Binding a strand edge on a diguanylate cyclase

An exposed beta strand poses a double chemical problem. Its backbone offers hydrogen bonds that demand precise alignment, while the side chains around it need a partner of matching shape and polarity. The site here, on a diguanylate cyclase from Enterobacterales (possibly one domain of the protein), combines such a strand with a nonpolar surface and loops bearing both kinds of charge. All structures and binding effects here are computed rather than measured, and may be mistaken.

The target sequence is: MSFKRSCSLIMLDIDHFKRINDTYGHPTGDRVIRQLSDLCVHSSRKNDLVARLGGEEFAIVMPETKSSEAEKLAERIRRSVEETTILSDDGQPVKWTVSLGVTELVSESVSREIQVSAFVENLFNLPILHFIKQK

The starting minibinder, 71 residues long, is: MLFIIAMQFDEERGALYLLTEDGIFYVVRLDESEKSDPDGVEAYEAALEGVETPEEARELMEELIEEVESQ

Co-folded model of the target and the binder:
């Protein structure tokens, strides 16, 4: 009997993050970053690894998780972002969205093991203006 | 929350490697391993002294990979 662990990777990027900083200032951009971090941590399971890769790029590593399960988490995070209001220093509501991609990590038996799946793009049901930047 | 300074996937070994800003080297294994915790995740301490750039972090991670996988 062979035993292999499924592992999935969610990659997240804040849409138009530079524009948020340019429009509302860096303290507002920092609040957006913090809010996304909190949403990712609160939505993730104990054994998931929530990671920040750069300024506005995040990843969630999901051990023992198939891509179909990871897609459910990705959709919950996307929806939570839509439902979240962030206020600028002047009290103005800041509209923000995230782009997410899900892939399942597999060992050498698959020639294309790390890439964003096209069907995941359809799950988010968003204008994919920045999705092209992530692939 | 992890603050990652280097990340690499090795298809042949079936491992995802993560190096954090606070000096933890994670190995997430896709295949059976006696070294990993129940979830297939290993963690090691790494000395980050002298690492200031993304390229230096990547070079350190390559060294950590060689050390872990040579065991």
């Amino acid at each position: 009997m062979s035993f292999k662990r499924s592992c999935s990777l969610i990659m997240l990027d804040i849409d138009h993050f530079k524009r948020i900083n340019d429009t509302y200032g860096h303290p507002t951009g920092d609040r957006v970053i913090r809010q996304l971090s909190d949403l990712c941590v609160h939505s993730s399971r104990k054994n998931d690894l929530v990671a920040r890769l750069g300024g506005e790029e995040f990843a969630i590593v999901m051990p023992e998780t198939k891509s179909s399960e990871a897609e459910k988490l990705a959709e919950r995070i996307r929806r939570s972002v839509e439902e979240t209001t962030i206020l600028s220093d002047d009290g103005q509501p800041v509209k923000w969205t995230v782009s997410l991609g899900v892939t399942e990590l597999v060992s050498e038996s698959v020639s294309r093991e790390i890439q964003v799946s096209a069907f995941v793009e359809n799950l988010f049901n968003l204008p994919i203006l920045h999705f092209i930047k992530q692939k | 929350m992890l603050f990652i300074i280097a990340m690499q996937f090795d298809e042949e070994r079936g491992a995802l490697y993560l190096l954090t800003e606070d000096g933890i080297f994670y190995v997430v294994r896709l295949d059976e391993s006696e070294k990993s915790d129940p979830d297939g995740v290993e963690a090691y301490e790494a000395a980050l002294e002298g690492v200031e750039t993304p390229e230096e972090a990547r070079e350190l991670m390559e060294e950590l990979i060689e050390e872990v996988e040579s065991q």

Binder Leu2 and Ile4 pair their backbone with the target strand at Val50 and Arg52. Binder Phe9, Leu16 and Leu30 gather around target Leu105, and binder loops reach toward target Arg5 and Glu108. Each variant is made from, and compared with, the reference: the best design so far, initially this one.

L16E+L18R leaves the binder's predicted hold on the target looser than the reference's. Binder Leu16 rests against target Val61 and Leu105, and Leu18, on the same binder strand, grazes target Leu49 and Val61. The variant cannot be placed reliably. Charged groups give up water reluctantly, which probably makes them poor partners for this nonpolar surface.

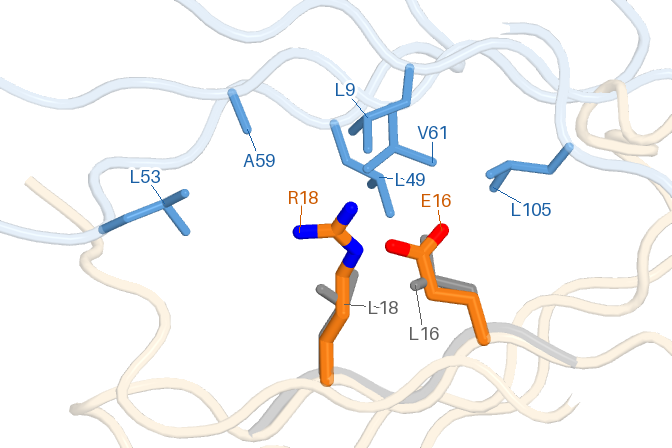
L16E+L18R is laid onto the reference pose, with old side chains gray, new ones orange, and target residues including Leu49, Val61 and Leu105 blue. Only one of the repeated predictions is pictured each time, with dashes for its possible hydrogen bonds; the text goes by what most predictions agree on, which may be fewer bonds.

What G40Y+V41Y does to predicted binding is weaken it. Binder Val41 lies against target Pro63, while the loop residue before it, Gly40, only brushes target Arg5. No dependable arrangement emerges with the tyrosines, perhaps because two aromatic rings crowd a space suited to small residues.

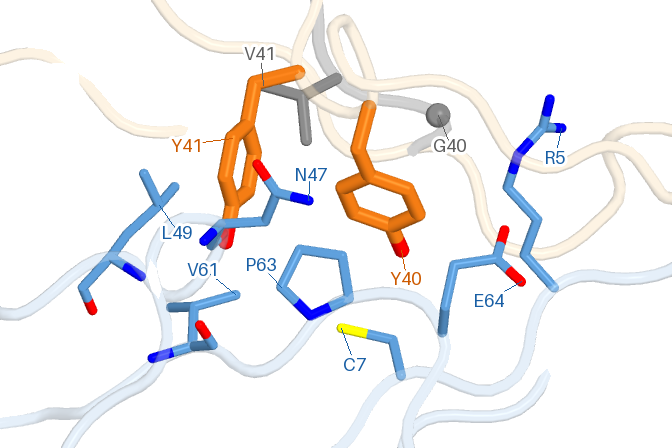
G40Y+V41Y is laid onto the reference pose near target Arg5, Asn47 and Pro63.

The binder is changed by E32K+G40Y, and what follows for computed binding is impairment. Binder Glu32 contacts target Phe3 in the reference; the variant's contacts are uncertain. Lysine may be unwelcome near target Lys4 and Arg5, but replacing the flexible binder Gly40 could also be responsible.

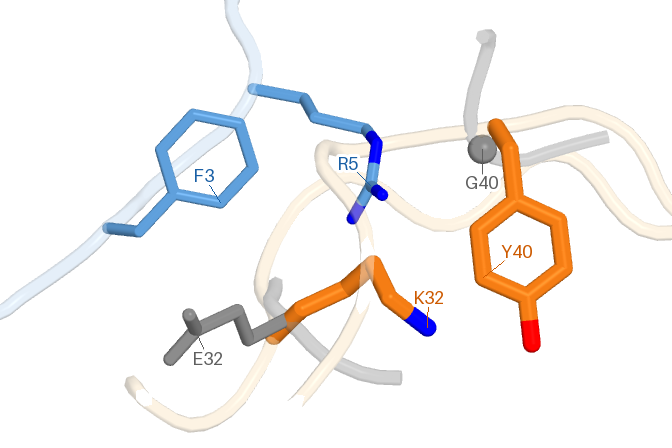
E32K+G40Y is laid onto the reference pose beside target Phe3 and Arg5.

D31I+E45D leaves the modelled grip looser. Binder Asp31, in a loop, forms a salt bridge with target Lys4 and a backbone hydrogen bond to target Arg5, whereas binder Glu45 has no steady partner on the target. The variant's position is unresolved, but isoleucine cannot form a salt bridge, making D31I the likelier cause.

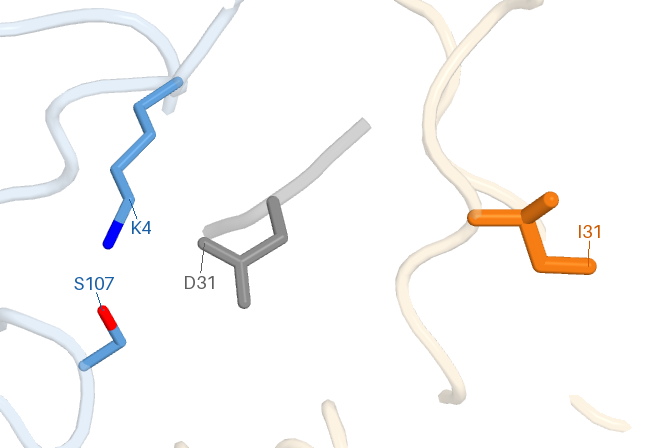
D31I is laid onto the reference pose beside target Lys4 and Ser107.

The expected effect of M1Q+D31Q is to weaken binding. Binder Met1 nestles among target Ser37, Val50, Ala51, Arg52 and Phe58. Glutamine has similar reach but a polar tip, and at binder position 31 it removes the charge facing target Lys4. Either loss could matter, and there is no trustworthy complex to help distinguish them.

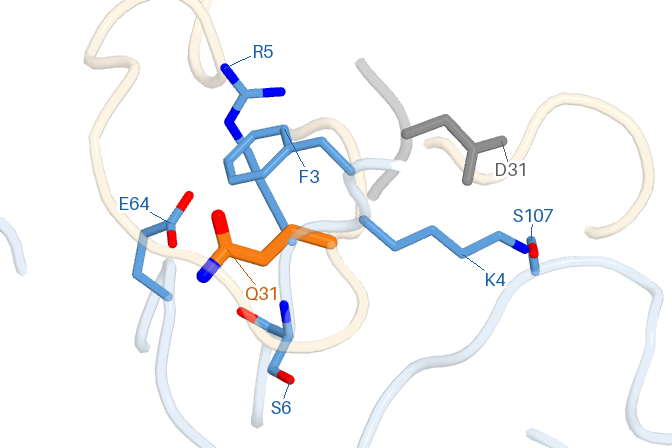
D31Q is laid onto the reference pose near target Lys4, Arg5 and Ser107.

With L30Q+G40W, what follows is a predicted impairment of binding. Binder Leu30 does two jobs: its backbone bonds to that of target Arg5, and it fits against target Cys7, Leu105, Val106 and Ser107. The variant has no convincing placement. Glutamine plausibly suits this largely nonpolar niche less well, though the bulky tryptophan may contribute.

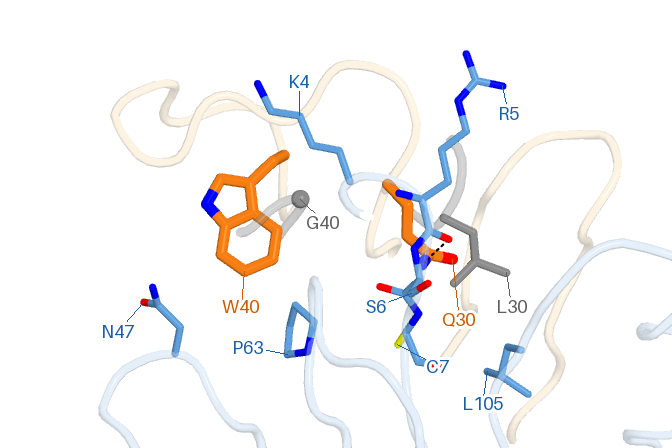
L30Q+G40W is shown with target Arg5, Cys7, Pro63 and Leu105.

E11P+D37S leaves the predicted hold far tighter, and this variant becomes the reference. Binder Pro11 keeps the packing and backbone hydrogen bond that glutamate makes with target Glu108, and adds a backbone bond to target Ser109. Proline may help by stiffening the loop and removing a negative charge beside an acidic partner. Binder Ser37 makes a backbone hydrogen bond to target Arg5, which aspartate hardly reaches.

The binder also shifts. Its Met7 meets target Met11, and its Asp31 gains hydrogen bonds to target Ser107 and Ser109 while losing the one to Arg5. Packing against target Asn47 and Pro63 is lost. Neither mutation can be credited alone.

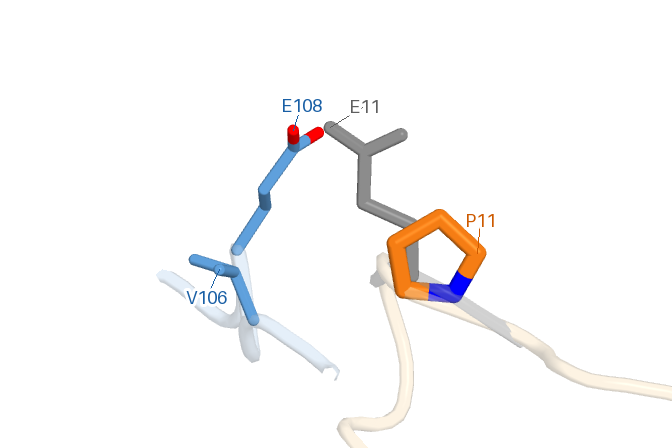
E11P is shown with target Val106 and Glu108, the old binder laid onto the new pose.

What D31R+G40P does to modelled binding is weaken it greatly. Binder Asp31's salt bridge to target Lys4 and hydrogen bonds to target Ser107 and Ser109 give way to glancing arginine contacts. In the shifted complex, binder Pro40 meets target Pro63 and Glu64, and binder Tyr26 and Val28 gain packing, while binder Met7 leaves target Met11. The new packing apparently cannot repay the lost polar interactions.

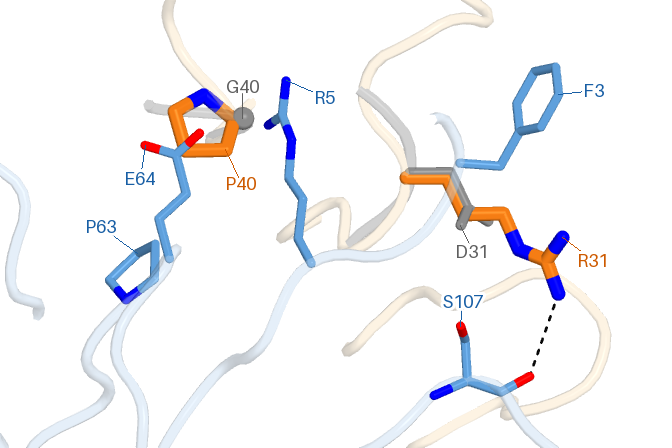
D31R+G40P is shown with target Arg5, Pro63, Glu64 and Ser107, the old binder laid onto the new pose.

The binder is changed by I4V+E21A, and predicted binding is enhanced, so both mutations join the reference. Binder Val4, like isoleucine, touches target Ala51 and Leu53 and bonds to the backbone of target Arg52. Binder position 21 has no lasting target contact before or after. The binder moves, but the contacts at these positions do not explain the gain.

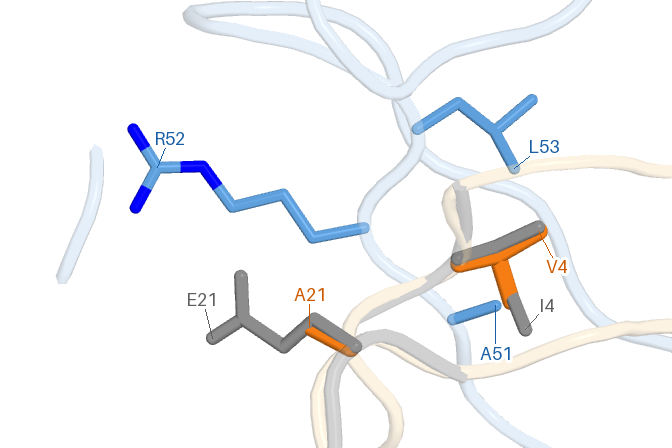
I4V+E21A is shown with target Ala51, Arg52 and Leu53, the old binder laid onto the new pose.

D31R+E32D leaves the computed hold looser. In the current reference, binder Asp31 hydrogen-bonds to target Ser107; arginine merely skims that residue and others nearby. Binder Asp32 keeps glutamate's backbone bond to target Phe3, but trades packing on target Phe3 and Arg5 for a salt bridge with the latter. The binder shifts and regains contact with target Asn47 and Pro63. A new salt bridge, it seems, need not outweigh what is surrendered alongside it.

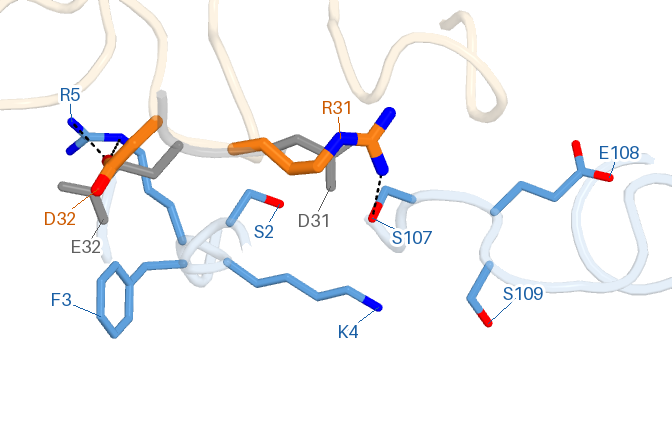
D31R+E32D is shown with target Phe3, Lys4, Arg5 and Ser107.

What L2V+I5V is predicted to do is weaken binding. Binder Val2 retains leucine's contacts with target Leu49 and Ala51 and its backbone bonds to target Val50 and Arg52. Binder position 5 makes no steady target contact in either form, and binder Leu18 settles onto target Leu49 as the complex shifts. The contacts offer no clear explanation, though valine may fill the space less fully.

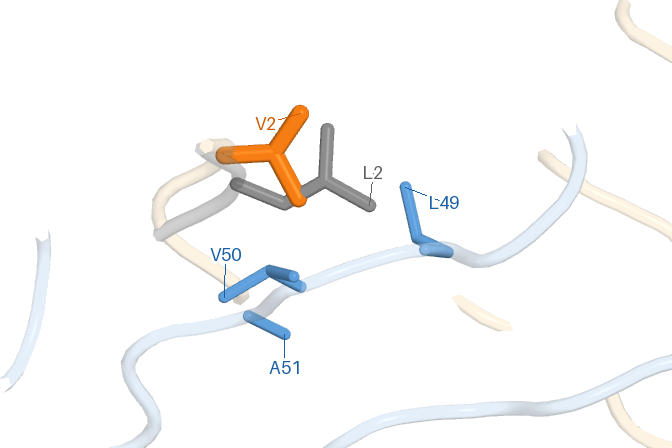
L2V is shown with target Leu49, Val50 and Ala51.

After V4D+S37D, what follows for expected binding is severe impairment. Binder Asp4 loses valine's packing on target Ala51 and Leu53 and its backbone bond to target Arg52. The strand's other contacts suffer too: binder Leu2 loses its bond to that arginine, and binder Met1 leaves target Val50 and Phe58. Binder Asp37 gives up serine's bond to target Arg5, and new contacts with target Leu49 and Asn47 do not compensate. A charge on the strand's nonpolar face probably disrupts the pairing.

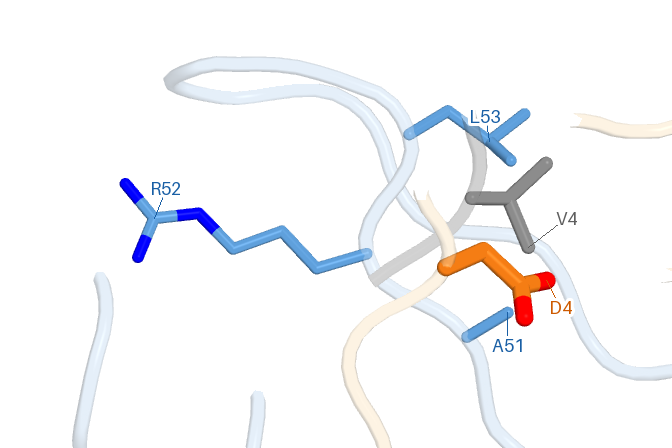
V4D is shown with target Ala51, Arg52 and Leu53.

L30I+D31R leaves the predicted grip far looser, with no reliable bound arrangement. Isoleucine branches closer to the backbone than leucine and may fit poorly between target Cys7 and Leu105. However, arginine again replaces the binder aspartate that bonds to target Ser107, so shape alone cannot be blamed.

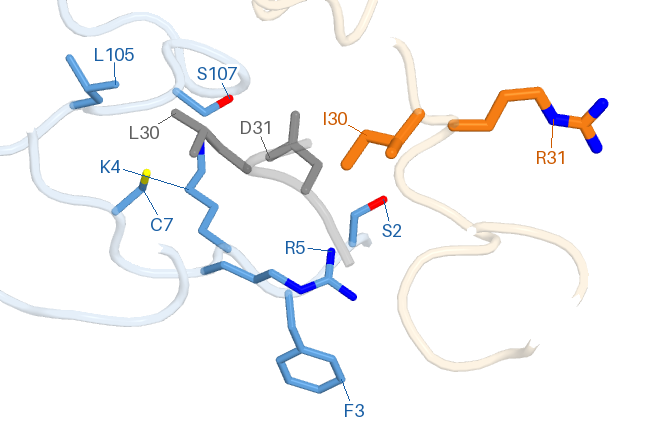
L30I+D31R is laid onto the reference pose near target Lys4, Cys7, Leu105 and Ser107.

The computed effect of F3Y+V28A is to weaken binding sharply. Binder Phe3 lies against target Arg52, and binder Val28 lightly touches target Cys7, Leu49 and Val61. Where the variant sits is unclear. The added hydroxyl may be hard to accommodate, or alanine may leave a gap that undermines the binder's sheet.

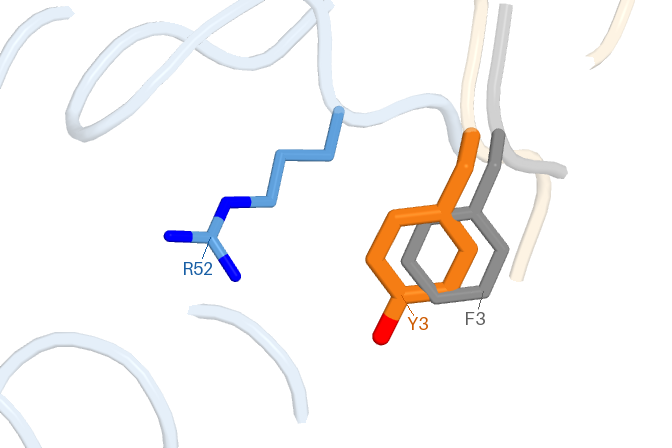
F3Y is shown with target Arg52.

The binder is changed by L2V+E52D, and modelled binding is impaired. Binder Val2 again preserves leucine's packing partners and backbone bonds, while binder position 52 has no steady target contact either way. Contacts even appear elsewhere, with target Leu49, Arg5 and Pro63, so the loss is not readily explained. Two weaker predictions sharing L2V suggest that leucine's extra reach matters, although neither isolates it.

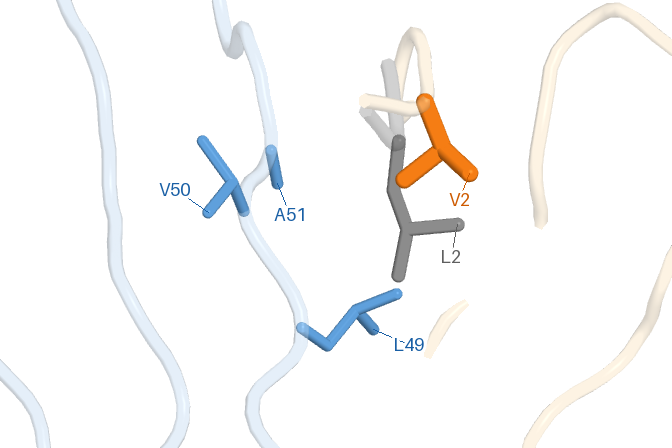
L2V is shown beside target Leu49, Val50 and Ala51.

L2E+E52L leaves the expected hold much looser, and the variant cannot be positioned with confidence. Since binder Glu52 makes no steady target contact, the likelier cause is the charge replacing binder Leu2, next to the nonpolar target Leu49 and Ala51.

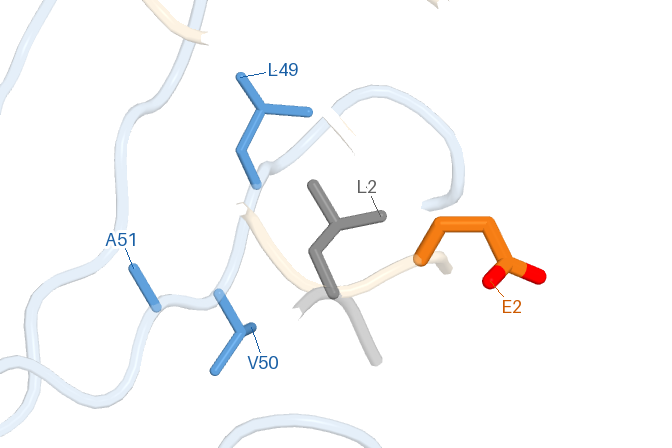
L2E is shown with target Leu49, Val50 and Ala51.

The best design overall carries I4V+E11P+E21A+D37S and is predicted to bind far better than the start, with a confidently modelled interface. Its sequence is: MLFVIAMQFDPERGALYLLTADGIFYVVRLDESEKSSPDGVEAYEAALEGVETPEEARELMEELIEEVESQ

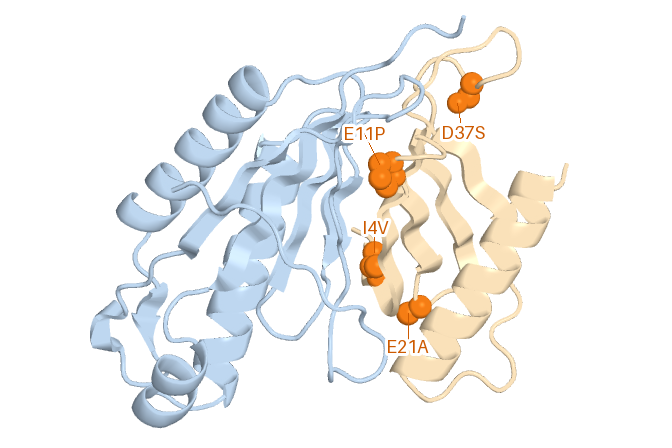
The whole final complex is shown with the target pale blue, the binder pale orange, and side chains that differ from the start as orange spheres.

For this target, the predictions favor a binder strand that pairs with target Val50 and Arg52 and carries nonpolar side chains: methionine just ahead of it at position 1, then leucine at 2, phenylalanine at 3 and valine at 4. Binder Met7 covers target Leu53, while binder Phe9, Leu16 and Leu30 surround target Leu105. In the binder's loops, they favor Pro11 against target Glu108, Asp31 near target Ser107, Glu32 against target Phe3, and Ser37 bonding to target Arg5.

The predictions disfavor charges at binder positions 2, 4, 16 and 18, a shorter side chain at 2, replacement of binder Leu30 or Asp31, and bulky or rigid residues in place of binder Gly40. Because the mutations all come in pairs, each preference is an inference. Together they point to a well-fitted nonpolar center, with loops that meet the target's backbone and respect its charges.